The target is the putative pre-16S rRNA nuclease from Rickettsiales endosymbiont of Stachyamoeba lipophora.

Target sequence: MSLRIIVIYQDLENFKKLISLGPLIGLDIGKKKIGISISNKDLNLASPLEVIDATDLDSLHVIIQAYQPTGMIVGWPVSLDNQETEGCKFIMKVVEKINLHLNLPCFLFDERFTSKIANNFLMEFDFSRKKRHARDDKIAANILLSNFLDFFHNSV

Starting binder sequence: SPELVAEILDKIIKGLSARITADMTEEELKEIKEEVMKIILGEFEDELDEDTAFAYYLQAAILAVRIWRKRKREKREREMGIGGEKQ

Computed backbone of the complex, before any changes:
């Protein structure tokens, strides 16, 4: 069963029509772990929430019910040559599972173009501090969501 | 409480726009980033785990730089358009 096209978005204008207010949930989907972050209703602040086992989607659904997000922001790891990776196919399957009983709008956020400033900051930090934090999937999910919020406010 | 800390940080982030001007130097911008770092990593040390505190600091620092760069670009564009001002 394919996902419904109106649920999954890569075009900000169409996504904006569905989510007038937040909160938004940010998902850094990996094969072993899912990092989870949440925005405030005004879409200004991202907060890290949890890391769950990638097979524990029941916990994710509990979080979604508690926070009632208006949409999901999911990292979309397109390769430098614009090709969808094996990671993209895996992520699509997970999003499909999440939305089996929900029709929560999902924006696939291409991190290559809006993470340049964040990457520059990570490179400027103390290597030992950066190395320790880079392994925390909760931090990665928060960076993803905060980058999206900046993109949301600064796009025409 | 974590909720109270998040409310304070939301106010700090919302307030960055008022504090950052195109005329600021990198050193003045660094002073703002250090102030935010002191609050998040120092004053809230017992309220936040290290990873959450780092996430909040990184978010605020990135935003400050983006606001500053945007305003410098906008100022330069206005100055380059002096003979053909846009409204």

Every structure here is computed, and every binding outcome is a prediction rather than a measurement.

## Design 1: positions 55 and 66

What happens when the binder's third helix takes A to Y at position 55 and R to A at position 66?

Predicted binding is reduced, and no reliable pose emerges. The original A55 rests against target P48 and N142, while R66 forms a salt bridge with target D150. Tyrosine may fit poorly and alanine removes a charge, but their effects cannot be separated.

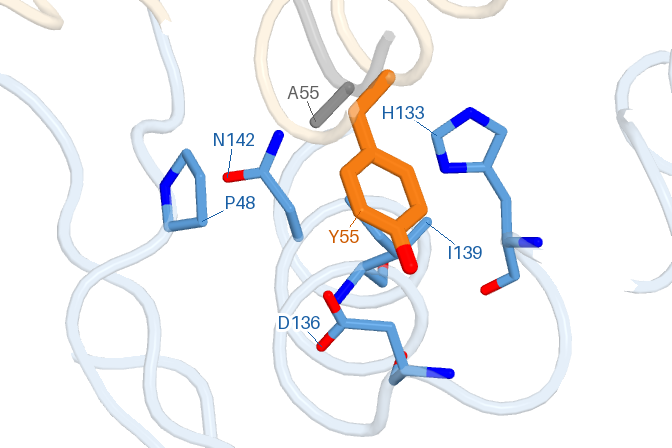
A to Y at position 55, overlaid on the earlier pose, with the old side chain gray, the new orange, and target residues including P48 and N142 blue. Each close-up shows one of several predicted models, with close polar atoms joined by dashes; a bond that most other predictions lack is treated as absent in the text.

## Design 2: positions 9 and 10

How does the first helix respond to L to Y at position 9 and D to N at position 10?

Computed binding goes down. The larger Y9 lies against target N44 and L45, but neutral N10 loses aspartate's hydrogen bond to target N40. The binder also shifts, breaking the bond from its Y56 to target S47. Either mutation could be responsible.

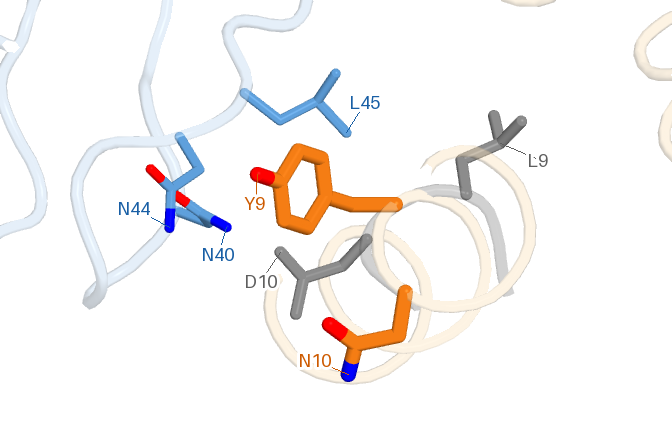
L to Y at position 9 and D to N at position 10, with target N40, N44 and L45.

## Design 3: positions 57 and 63

What follows from Y to F at position 57 and L to Q at position 63, in the third helix?

Predicted binding is essentially unchanged, and neither mutation is kept. Both rings at 57 meet target F125, suggesting the hydroxyl is dispensable. Binder L63 only grazes target D150, so glutamine gives up little.

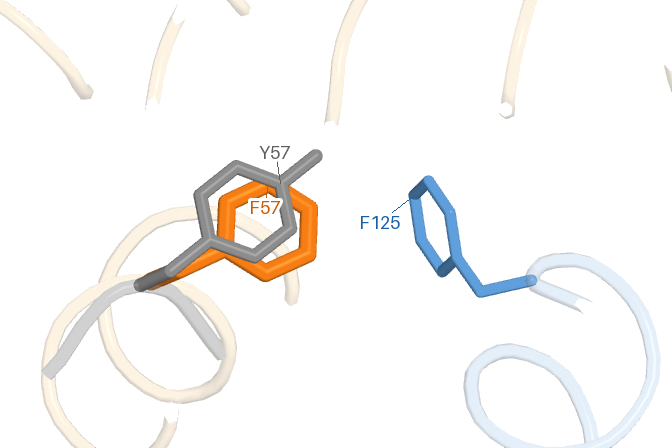
Y to F at position 57, with target F125.

## Design 4: position 55

What does A to R at position 55 do alone?

It is predicted to weaken binding sharply, leaving no dependable pose. A long, positively charged side chain probably suits the spot beside target P48 and N142 poorly.

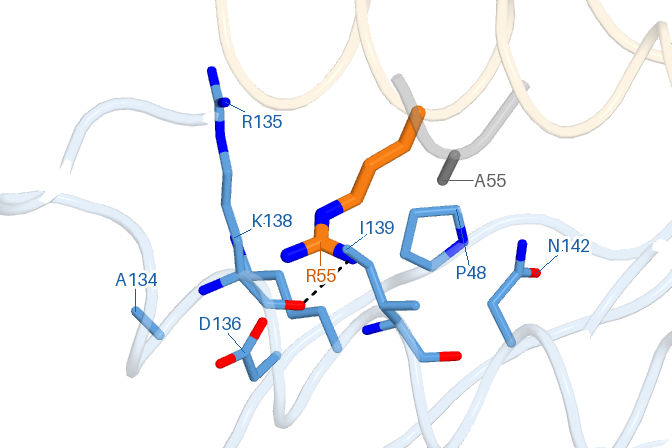
A to R at position 55, with target P48, K138, I139 and N142.

## Design 5: position 52

How does T to Q at position 52, early in the third helix, fare?

It underperforms in silico, and the binder's placement becomes uncertain. Compact, branched threonine sits against target P48, a fit that the longer glutamine may not reproduce.

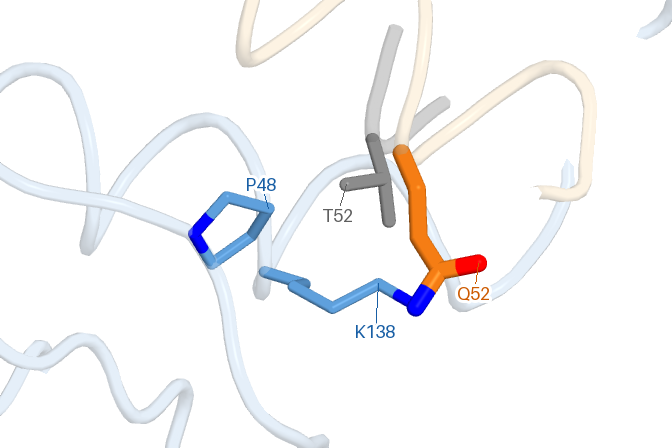
T to Q at position 52, with target P48 and K138.

## Design 6: position 10

What is the effect of D to L at position 10?

The design is less likely to bind, by the model. Leucine touches target N44, but its side chain cannot hydrogen-bond to target N40. Both replacements for D10 lose that bond, suggesting it matters in the starting pose.

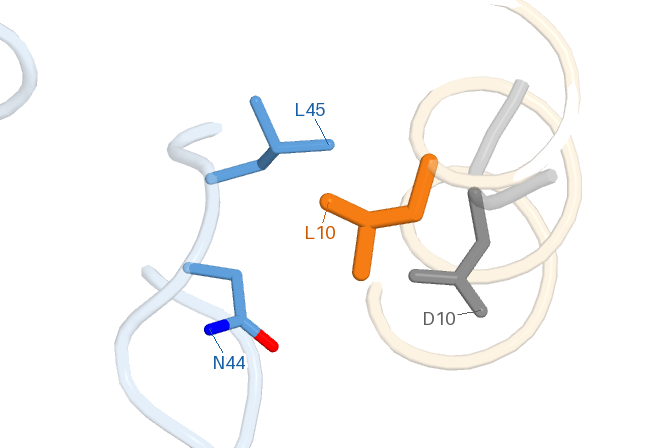
D to L at position 10, with the old binder overlaid on the new pose beside target N44 and L45.

## Design 7: positions 55, 56 and 62

What comes of combining A to L at position 55, Y to G at position 56 and I to G at position 62?

Computed binding drops steeply, with no credible pose. The glycines remove side chains that met the target: Y56 at target L45 and S47, and I62 at target A118 and F121. Glycine also tends to destabilize helices. Leucine's share is unknown.

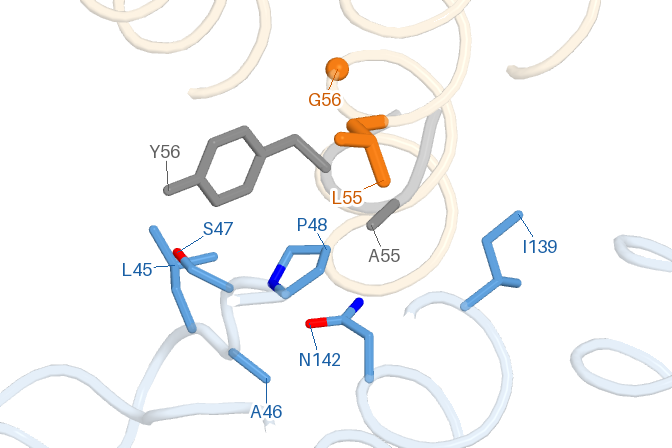
A to L at position 55 and Y to G at position 56, with target L45, S47, P48 and N142.

## Design 8: positions 52 and 66

What about T to Y at position 52 with R to Y at position 66?

Predicted binding is reduced and the pose is unresolved, so the starting sequence remains the working design. One ring may crowd target P48, while the other cannot form arginine's salt bridge with target D150.

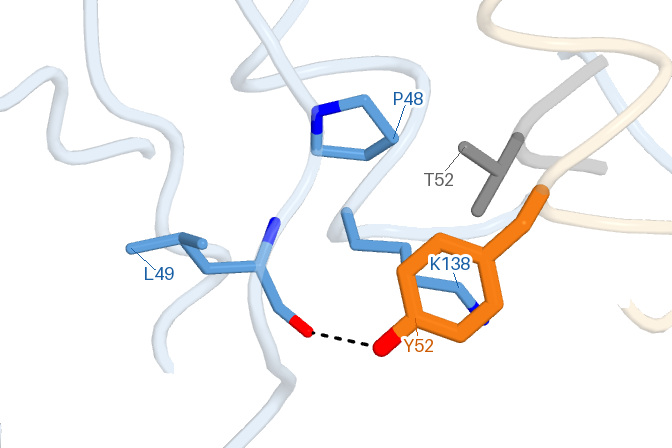
T to Y at position 52, with target P48, L49 and K138.

## Design 9: position 50

How does E to D at position 50, at the start of the third helix, affect binding?

Predicted binding is greatly improved, and this becomes the working design. The shorter acid stays against target H133 but loses the salt bridge to target R132. The binder shifts, bringing its P2 onto target A66 and Y67 and its L9 onto target N40. These first-helix contacts may outweigh the losses, which include binder R66's salt bridge.

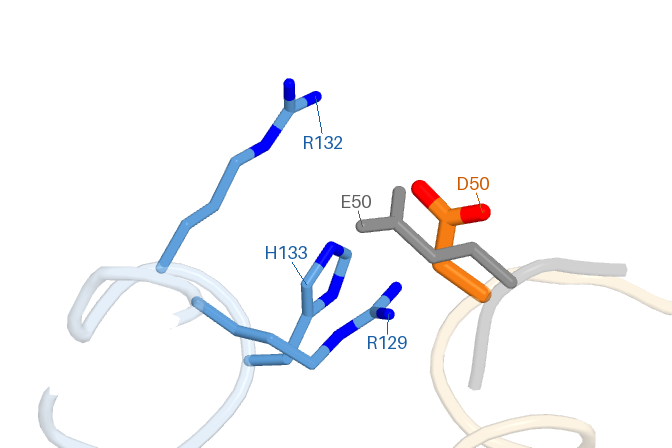
E to D at position 50, with target R129, R132 and H133.

## Design 10: position 5

What does V to I at position 5 do in the first helix?

The design is much less likely to bind, by the model. Isoleucine keeps valine's contact with target Y67 and adds target I38, while binder L9 leaves target A46. These small changes do not explain so large a loss.

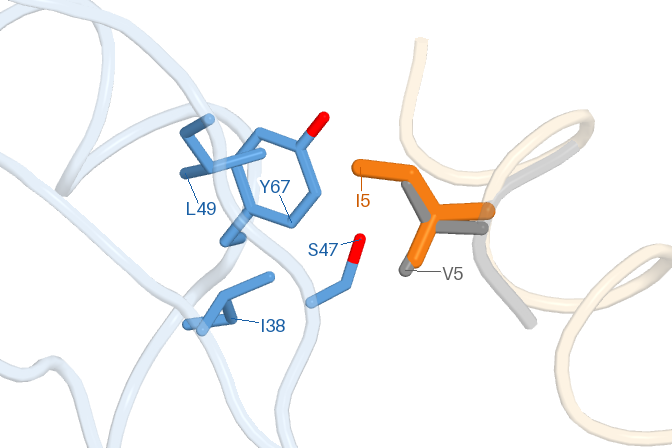
V to I at position 5, with target I38 and Y67.

## Design 11: positions 54 and 62

How does the third helix take F to E at position 54 and I to R at position 62?

Computed binding goes up, and both mutations join the working design. E54 gives up phenylalanine's hydrophobic contacts with target F125 and I139. But where I62 met target A118, arginine hydrogen-bonds to target N119 and N147 and pairs with the acidic D150. Binder R66 also regains its salt bridge. This polar network plausibly drives the gain, though neither mutation is tested alone.

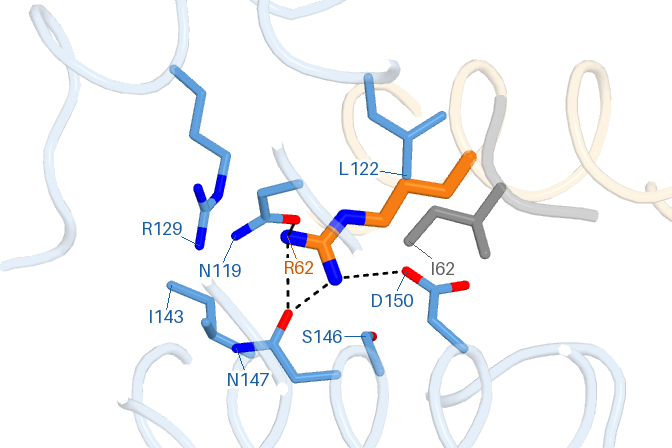
I to R at position 62, with target N119, N147 and D150.

## Design 12: positions 30, 58 and 66

What results from K to R at position 30, L to V at position 58 and R to S at position 66?

Predicted binding stays about level, so the working design stands. In the second helix, R30 adds a hydrogen bond to the backbone of target F125, while position 58 remains peripheral. Serine drops R66's contacts with target N44, D150 and H153, and binder R62 trades its salt bridge for a bond to target S146's backbone. Gains and losses may cancel.

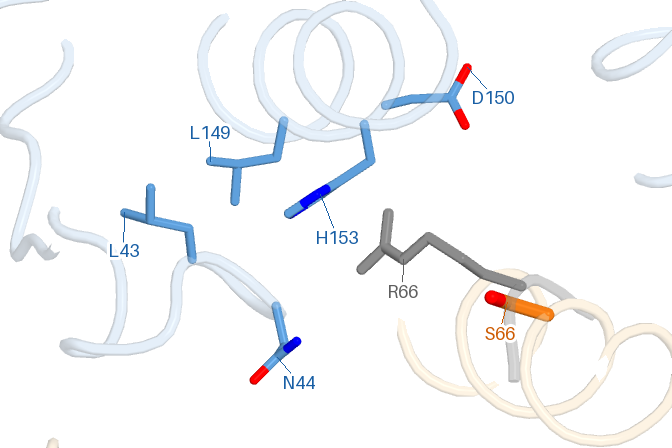
R to S at position 66, with target N44, D150 and H153.

## Design 13: positions 61 and 62

What happens with A to I at position 61 and R to K at position 62?

The pair is predicted to weaken binding greatly. Lysine hydrogen-bonds to target S146 and N147 but loses target N119 and D150, perhaps because it lacks arginine's broad, forked tip. Isoleucine also loses alanine's contact with target F125, so either may contribute.

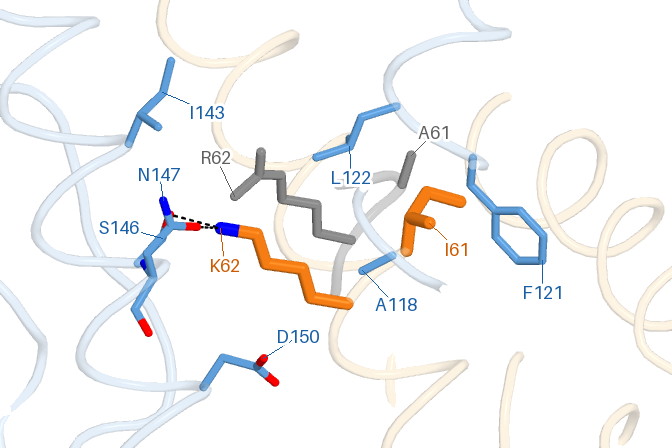
R to K at position 62 and A to I at position 61, with target F121, S146, N147 and D150.

## Design 14: positions 2, 29 and 66

How do P to A at position 2, L to V at position 29 and R to L at position 66, one per helix, fare?

They underperform in silico. Binder A2 keeps target Y67 but loses target A66, and V29 no longer brushes target F125. Leucine cannot replace R66's polar bonds to target N44 and D150. The pose shifts too, separating binder R62 from target N147, so the cost may be shared.

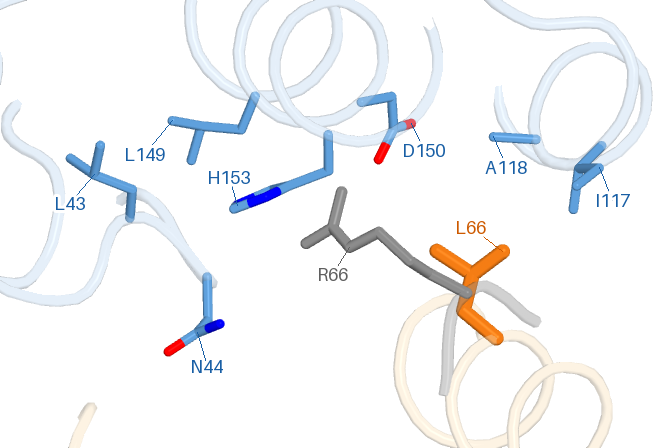
R to L at position 66, with target N44, D150 and H153.

## Design 15: positions 1, 33 and 55

What follows from S to G at position 1, K to H at position 33 and A to Q at position 55?

The design is more likely to bind, by the model, and all three mutations are kept. Q55 retains target P48, reaches I139 and hydrogen-bonds to N142, so a flexible, neutral amide may suit this partly polar spot. H33 lies against target F121 and F125, an aromatic patch that binder E26, L29 and Y57 now also meet. Position 1 still only skims target Y67. No single mutation can be credited.

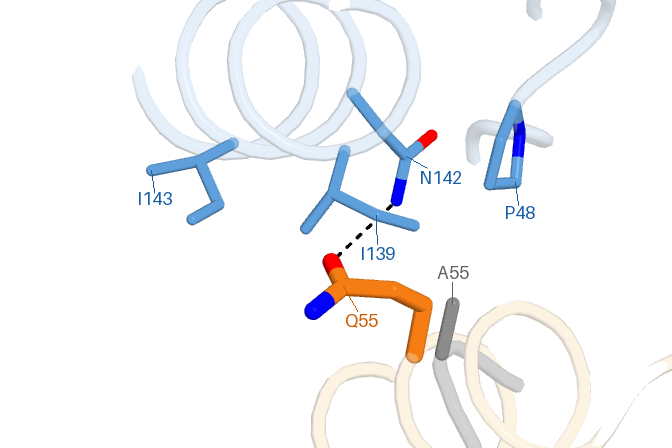
A to Q at position 55, with target P48, I139 and N142.

## Design 16: positions 29 and 69

What do L to V at position 29 and R to K at position 69 change?

Computed binding holds roughly steady, and neither is adopted. The shorter valine loses target F121, and binder A61 leaves target F125. In the third helix, position 69 swaps glancing contacts with target A118 and N119 for one with V156. These contacts appear to contribute little.

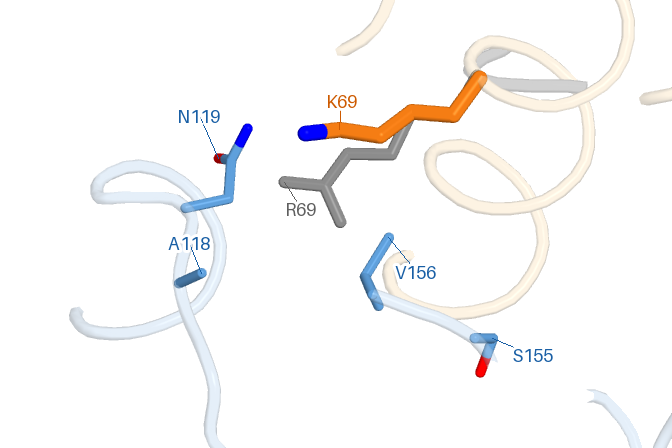
R to K at position 69, with target A118, N119 and V156.

## What the predictions favor

The best design overall is design 15, predicted to bind far better than the start. It carries S to G at position 1, K to H at position 33, E to D at position 50, F to E at position 54, A to Q at position 55 and I to R at position 62.

Final binder sequence: GPELVAEILDKIIKGLSARITADMTEEELKEIHEEVMKIILGEFEDELDDDTAEQYYLQAARLAVRIWRKRKREKREREMGIGGEKQ

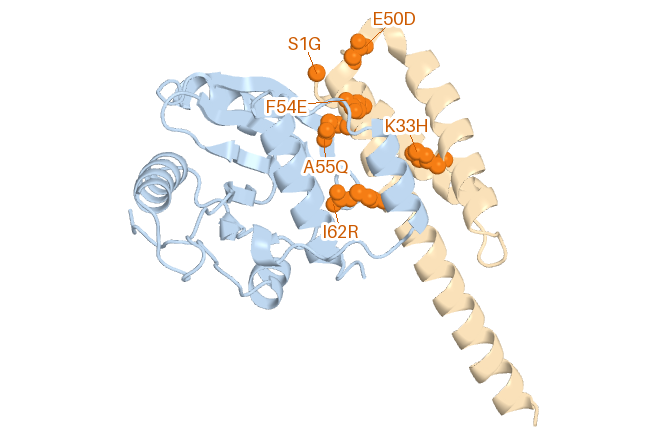
The final complex, with the target pale blue, the binder pale orange and side chains that differ from the start as orange spheres.

The predictions favor an interface built around the binder's third helix. At its start, they prefer aspartate to glutamate at 50, the only gain traced to a single mutation, while the adjoining loop's D49 pairs with target K138. Compact T52 fits target P48. Next come side chains that both pack and hydrogen-bond: Q55 bonds to target N142, Y56 to target S47, and Q59 to target A46 and S146. Arginines at 62 and 66 complement target D150, although serine at 66 is tolerated in one combination.

The other helices mainly add packing. Binder P2 meets target A66 and Y67, and hydrophobic L9, I12 and I13 cover target L45. H33 joins the third helix's Y57, A61 and V65 over target F121 and F125.

The predictions disfavor isoleucine at 5, glutamine at 52, arginine at 55 and, in the starting pose, leucine at 10. Less certainly, because they come with other mutations, they also argue against tyrosine at 52, tyrosine or leucine at 55, glycine at 56 or 62, and lysine in place of arginine at 62.